Biochemist: The target is Protein NO VEIN C-terminal domain-containing protein, or a domain of it: MPRDAFGNLIKTDIFGKKIPKKQIKKEVIDENRRKGKAGEDTYRLSAALRGVEVERTGRGHDFIERERDILTGKVKKSTYVEVKSSSKAPLSEIQKKNKKKKSNYKVERVEPLFY

The starting minibinder is: SPSPVETLAMAAQGLEQLVSKAEKAGPDVDPRVLRGVQDALDLLDNMVDAHAARAPDSDSDVIRLIRRRVRRLRRRLRRIRRRRRRA

This is the structural model for those sequences.
Amino acid sequence: MPRDAFGNLIKTDIFGKKIPKKQIKKEVIDENRRKGKAGEDTYRLSAALRGVEVERTGRGHDFIERERDILTGKVKKSTYVEVKSSSKAPLSEIQKKNKKKKSNYKVERVEPLFY
Amino acid sequence: SPSPVETLAMAAQGLEQLVSKAEKAGPDVDPRVLRGVQDALDLLDNMVDAHAARAPDSDSDVIRLIRRRVRRLRRRLRRIRRRRRRA
């Protein structure tokens, strides 16, 4: 769905006719899915460049980072990571608490490289 | 700050350092480490393809260079795996 300079959806087609609400909903859902995947890919690439293995937990945008010995393959450190797709997204109260109390937990903020 | 295509090029250089580290580890390098590097190359390929679909023509030379580097890195990784298996 095209957006104007302020980020608002343009709800008419190139002929000026209103786009059906069902089509707008579908296209917004598809756009959000693409943005979410782009953010995860950006995070996974940055982790790979740090030499750490990442595994999906199956919960939201949560991952486990594992740092392995290159020869033995033994895990030297594990960290639970919650990935936020915006550099400015606020932490929930649970996230603030976990960041303060857990050494094996972090919140990683990424901006999608592209969508 | 770097453009998307410049970021991808820097990522390819970083992955080259990981491949070099795996090469220096010798035939005893852990296969999970090799799998991780392989997965990162696959991810970079997918991100380059996604960018190429929407990229301006001015990015095309850099995209070609990134793809060539990824192909070279895949060949190096394959050689590491053969050395490790002794097949």

Structural biologist: All the structures and outcomes we discuss are computed predictions of the binding interface, not measurements.

Biochemist: What happens with P4S in the binder's first helix and L43T in its second?

Structural biologist: Predicted binding is about the same, so the starting design remains the current lead. Serine keeps proline's contact with target F114. The smaller threonine retains target D41 but loses R44 and L45. New packing elsewhere may compensate: binder L15 reaches target L45, and binder M47 reaches target T42 and L113.

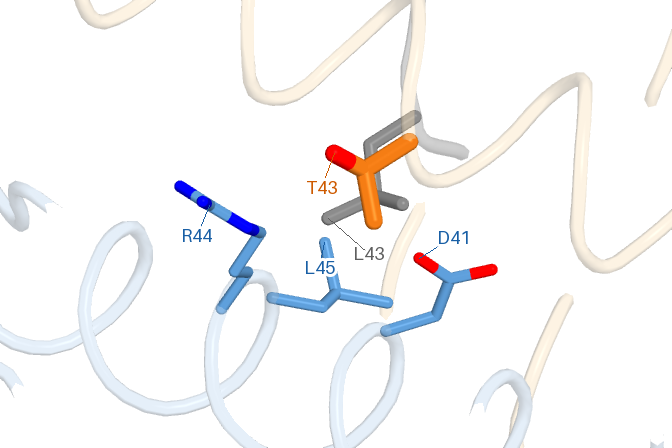
L43T beside target D41, R44 and L45, with the old side chain gray, the new one orange and target residues blue. Only one of the repeated predictions is pictured each time, with dashes for its possible hydrogen bonds; the text follows the consensus of the predictions, so the two can differ.

Biochemist: How about R32N and A40S, both in the second helix?

Structural biologist: They are expected to hurt. Asparagine removes a positive charge near target R68 and still packs there, but loses target G73. Position 40 only grazes target A48, before and after. Binder L15 loses target L49, while binder A11 gains it and L18 meets target G51. These mixed changes offer no clear explanation.

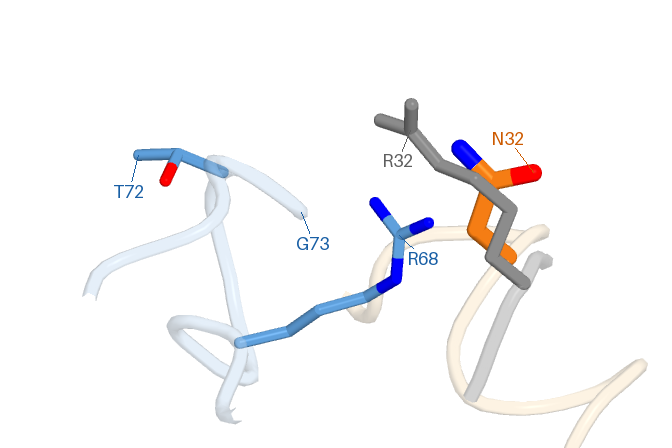
R32N with target R68, T72 and G73.

Biochemist: And V33A with M47N, in that same helix?

Structural biologist: The predicted effect is strongly negative, with no reliable bound arrangement. In the current lead, V33 rests against target I70, and M47 against target D41 and L45. Both replacements remove hydrophobic surface, which could undermine two separate patches.

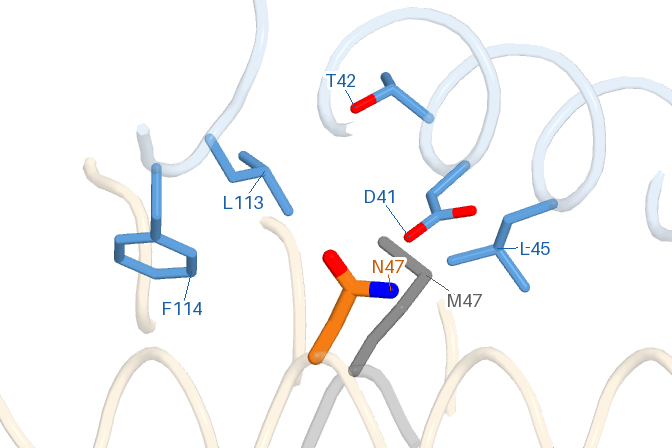
M47N with target D41, T42, L45, L113 and F114.

Biochemist: Suppose M47I is paired with L8F in the first helix?

Structural biologist: The modelled interface deteriorates. L8 skims target L113 and F114, whereas phenylalanine finds no consistent contact. Isoleucine keeps target D41 but trades L45 for F114, which binder H51 loses. A branched side chain may fit here less well than flexible methionine.

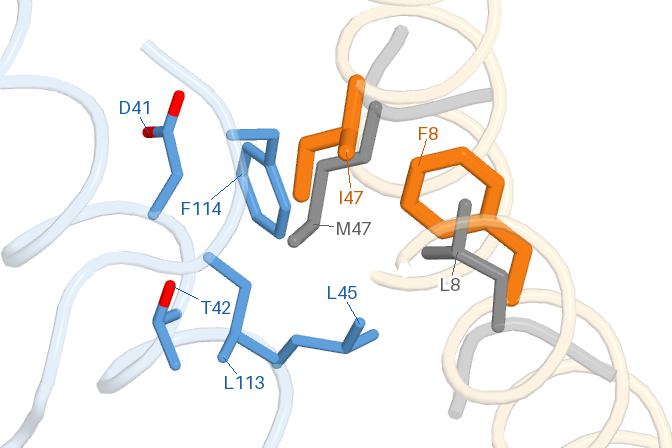
M47I and L8F with target D41, T42, L45, L113 and F114.

Biochemist: What about L8F with M47Y?

Structural biologist: That is predicted to destabilize the complex greatly, and the binder cannot be placed with confidence. Only position 47 differs from the previous design, so tyrosine fares worse than isoleucine alongside F8. Its ring may be too bulky for methionine's place against target D41 and L45.

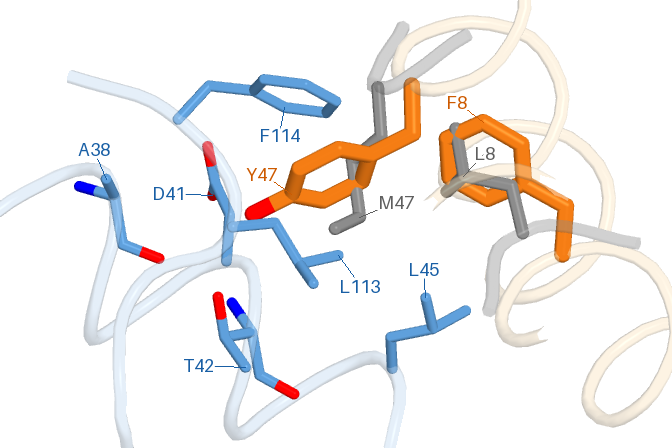
M47Y and L8F with target A38, D41, T42, L45, L113 and F114.

Biochemist: What comes of D28L, in the loop after the first helix, with A40Y?

Structural biologist: Predicted binding is much weaker. Either residue at 28 just brushes target L71. Tyrosine packs on target A48, which alanine hardly reached, and hydrogen-bonds to the backbone of target V52. However, binder L15 loses target L49. Accommodating the ring may disturb existing packing, though the loop replacement could also contribute.

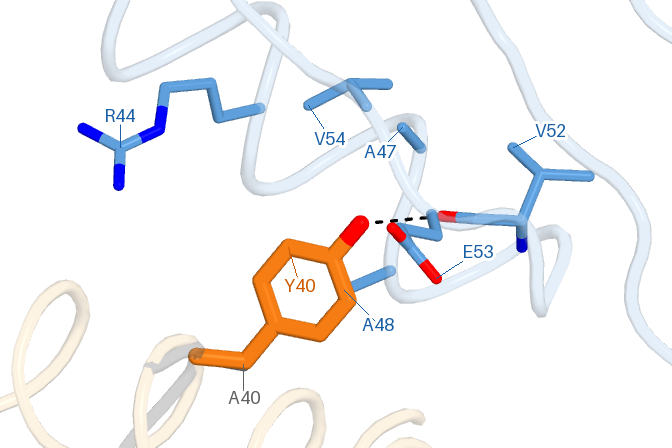
A40Y with target R44, A47, A48, V52, E53 and V54.

Biochemist: How does K21N in the first helix fare with L43F?

Structural biologist: The pair is expected to hurt badly. Lysine lies against target I70, probably using its long hydrocarbon stem, while the shorter asparagine has no stable contact. Phenylalanine keeps only target R44, losing leucine's contacts with D41 and L45. Packing thins at both sites.

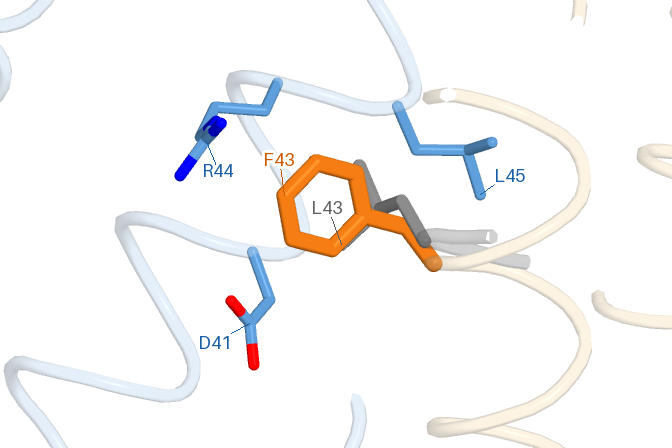
L43F with target D41, R44 and L45.

Biochemist: And L8F together with R54Y in the second helix?

Structural biologist: The predicted effect is negative. Position 8 remains at the fringe of target L113 and F114 despite the larger ring. Arginine donates a hydrogen bond to the backbone of target Y115, which tyrosine scarcely touches. Losing that bond is a plausible cost.

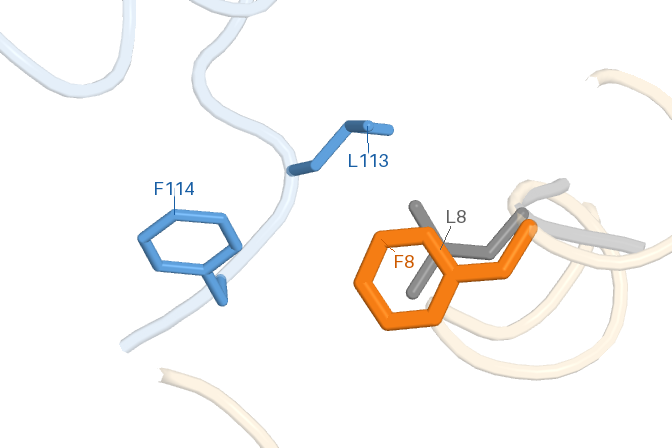
L8F with target L113 and F114.

Biochemist: What if the loop takes D30L and the second helix takes R32G?

Structural biologist: The modelled interface deteriorates sharply, leaving no trustworthy binding position. D30 normally makes a backbone-to-backbone hydrogen bond with target I70 and packs on T72 and G73, while R32 lies against target R68 and G73. Leucine could form the same backbone bond, but aspartate often stabilizes the start of a helix and glycine loosens helices, so the local shape may be lost.

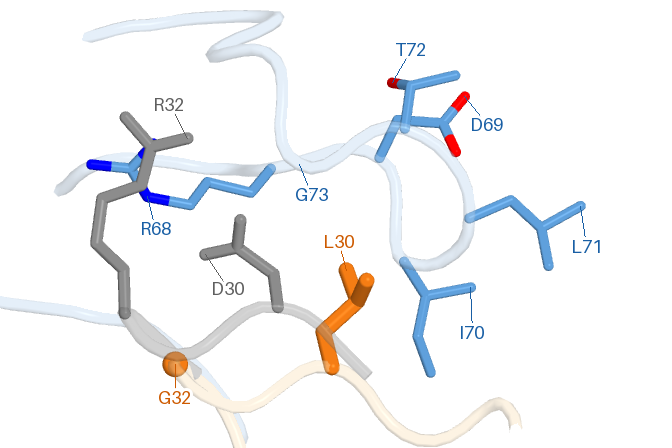
D30L and R32G with target R68, D69, I70, L71, T72 and G73.

Biochemist: What do P4M and L15S do in the first helix?

Structural biologist: They make predicted binding far weaker. Position 4 shifts from target F114 to L113, which binder M47 also reaches. Small, polar serine hardly meets target L49, where leucine packed, and binder A11 loses target L45. I suspect the uncovered hydrophobic patch, although neither replacement is isolated.

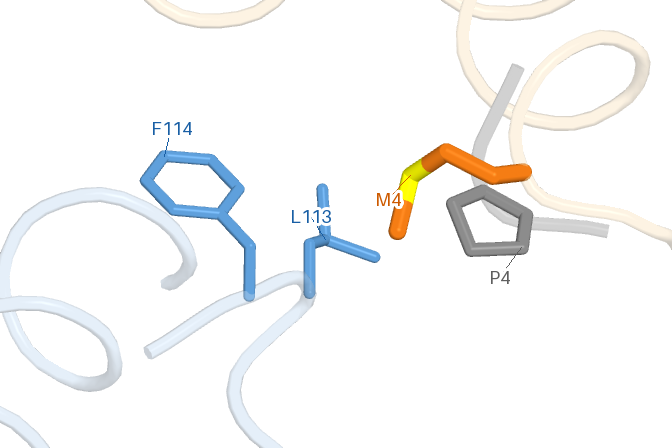
P4M with target L113 and F114.

Biochemist: How about P4Y with R54M?

Structural biologist: A large destabilization of the complex is predicted. Tyrosine adds target L113 to proline's contact with F114. Methionine also packs on target F114, but its side chain cannot donate arginine's hydrogen bond to the backbone of target Y115. The extra packing may be a poor exchange for that bond.

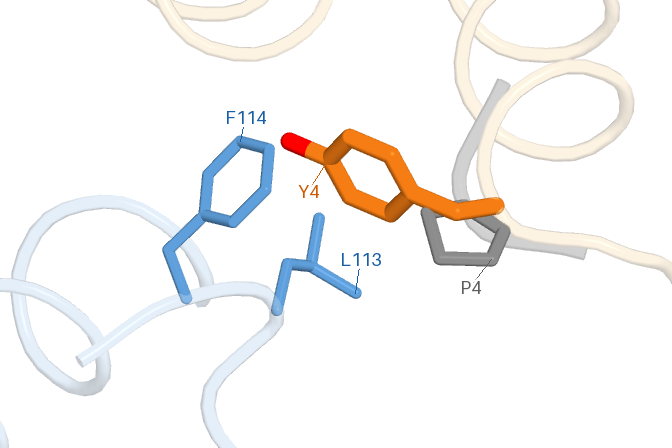
P4Y with target L113 and F114.

Biochemist: And K21M with M47N?

Structural biologist: These are expected to hurt severely. No dependable complex emerges, so I cannot say what replaces K21's packing on target I70 or M47's on target D41 and L45. Both designs containing M47N end this way, which casts suspicion on a short polar residue there without proving it responsible.

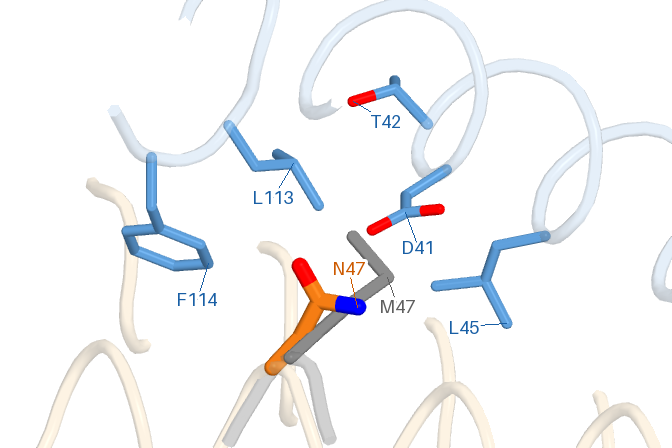
M47N with target D41, T42, L45, L113 and F114.

Biochemist: What is the result of P4L with K21I?

Structural biologist: Predicted binding weakens. Leucine covers target L113 as well as F114, but isoleucine makes only glancing contact with target I70. Binder M47 also gains target L113 and loses D41. Position 21 may need lysine's reach and flexibility, beyond simple hydrophobicity.

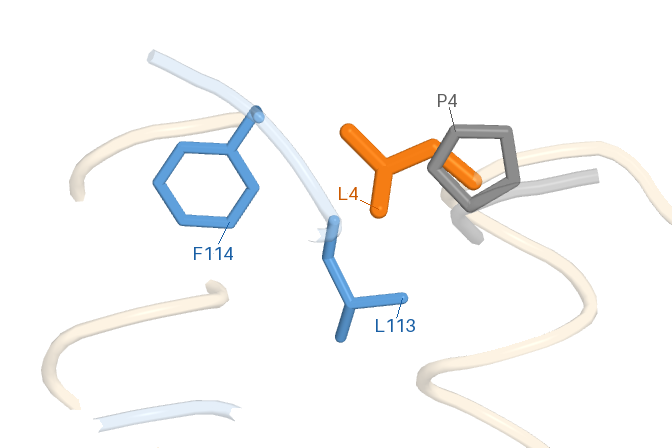
P4L with target L113 and F114.

Biochemist: What about L15F with A50R in the second helix?

Structural biologist: The modelled interface improves, and this becomes the current lead. Where leucine packed only on target L49, phenylalanine spans L45, A48 and L49, a nonpolar helix face suited to a broad ring. Binder A11 also gains target L49. Alanine at 50 barely reached target F114, but arginine packs on it and forms a salt bridge with negatively charged target D41. Either replacement, or both, could supply the gain.

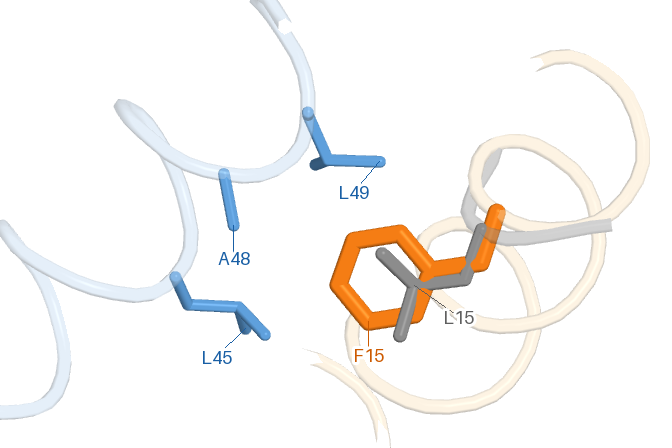
L15F with target L45, A48 and L49.

Biochemist: From that lead, what do L8F and R50L do?

Structural biologist: Their predicted effect is negative, so neither is kept. L8 now packs on target L113, and phenylalanine adds F114. Leucine at 50 keeps target F114 but gives up the salt bridge to D41, a likely cost. Binder L18 gains target G51, while binder P4 loses target L113 and binder R32 loses a hydrogen bond to the backbone of target T72.

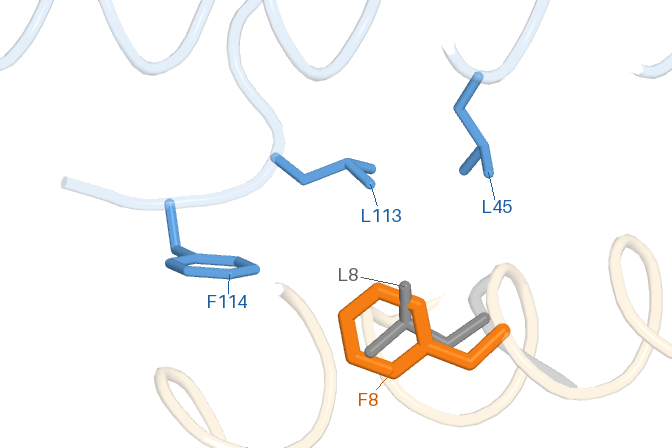
L8F with target L45, L113 and F114.

Biochemist: And A40G with H51Y, both in the second helix?

Structural biologist: They are predicted to stabilize the complex relative to the current lead, and both are kept. Glycine lightly touches target L45 as well as the A48 that alanine grazed. Tyrosine, like histidine, packs on target F114, and binder M47 now joins it, although binder D30 loses a hydrogen bond to the backbone of target G73. The larger ring may suit F114 better, or glycine may let the helices settle together; the contacts do not decide it.

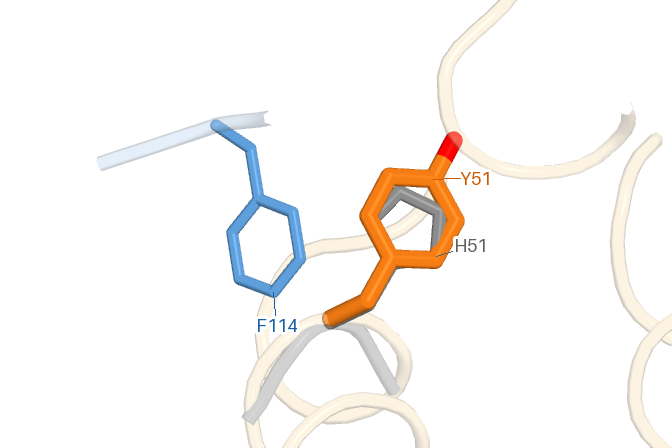
H51Y with target F114.

Biochemist: Which design is best overall?

Structural biologist: That last one, carrying L15F, A40G, A50R and H51Y. Its interface is confidently modelled, and predicted binding is stronger than at the start. Its sequence is: SPSPVETLAMAAQGFEQLVSKAEKAGPDVDPRVLRGVQDGLDLLDNMVDRYAARAPDSDSDVIRLIRRRVRRLRRRLRRIRRRRRRA

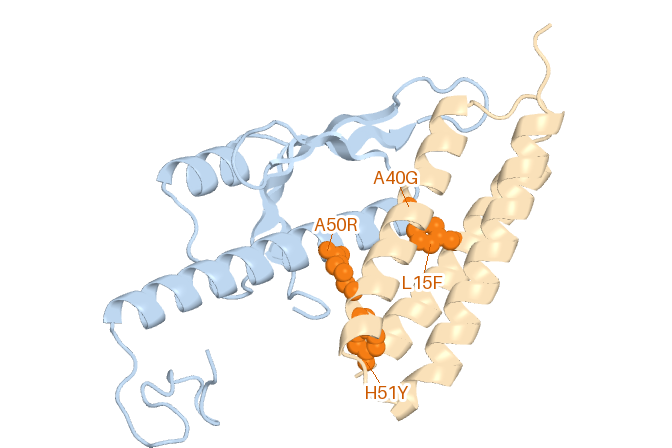
The whole final complex, with the target pale blue, the binder pale orange and side chains that differ from the start as orange spheres.

Biochemist: So what does this target want from a binder?

Structural biologist: The predictions favor covering three patches. On the target helix, L45, A48 and L49 take nonpolar packing from binder F15, supported by A11, L18, L43, L44 and flexible M47. Nearby target D41 suits a long, positive side chain such as binder R50, despite the like charge of target K37.

Near the target's end, L113 meets binder P4, T7 and L8, while F114 takes binder M47, R50 and aromatic Y51. At the target's loop, I70 is covered by the stem of binder K21 and the compact, nonpolar A25, V29 and V33, with binder D30 supplying a backbone hydrogen bond and R32 packing alongside.

Because the replacements come in pairs, the cautions are inferences. The predictions favor keeping position 40 small and disfavor serine at 15, phenylalanine at 8 or 43, and replacing M47 or shortening K21. They also argue against disturbing D30 and R32, or exchanging the arginines at 50 and 54 for uncharged side chains.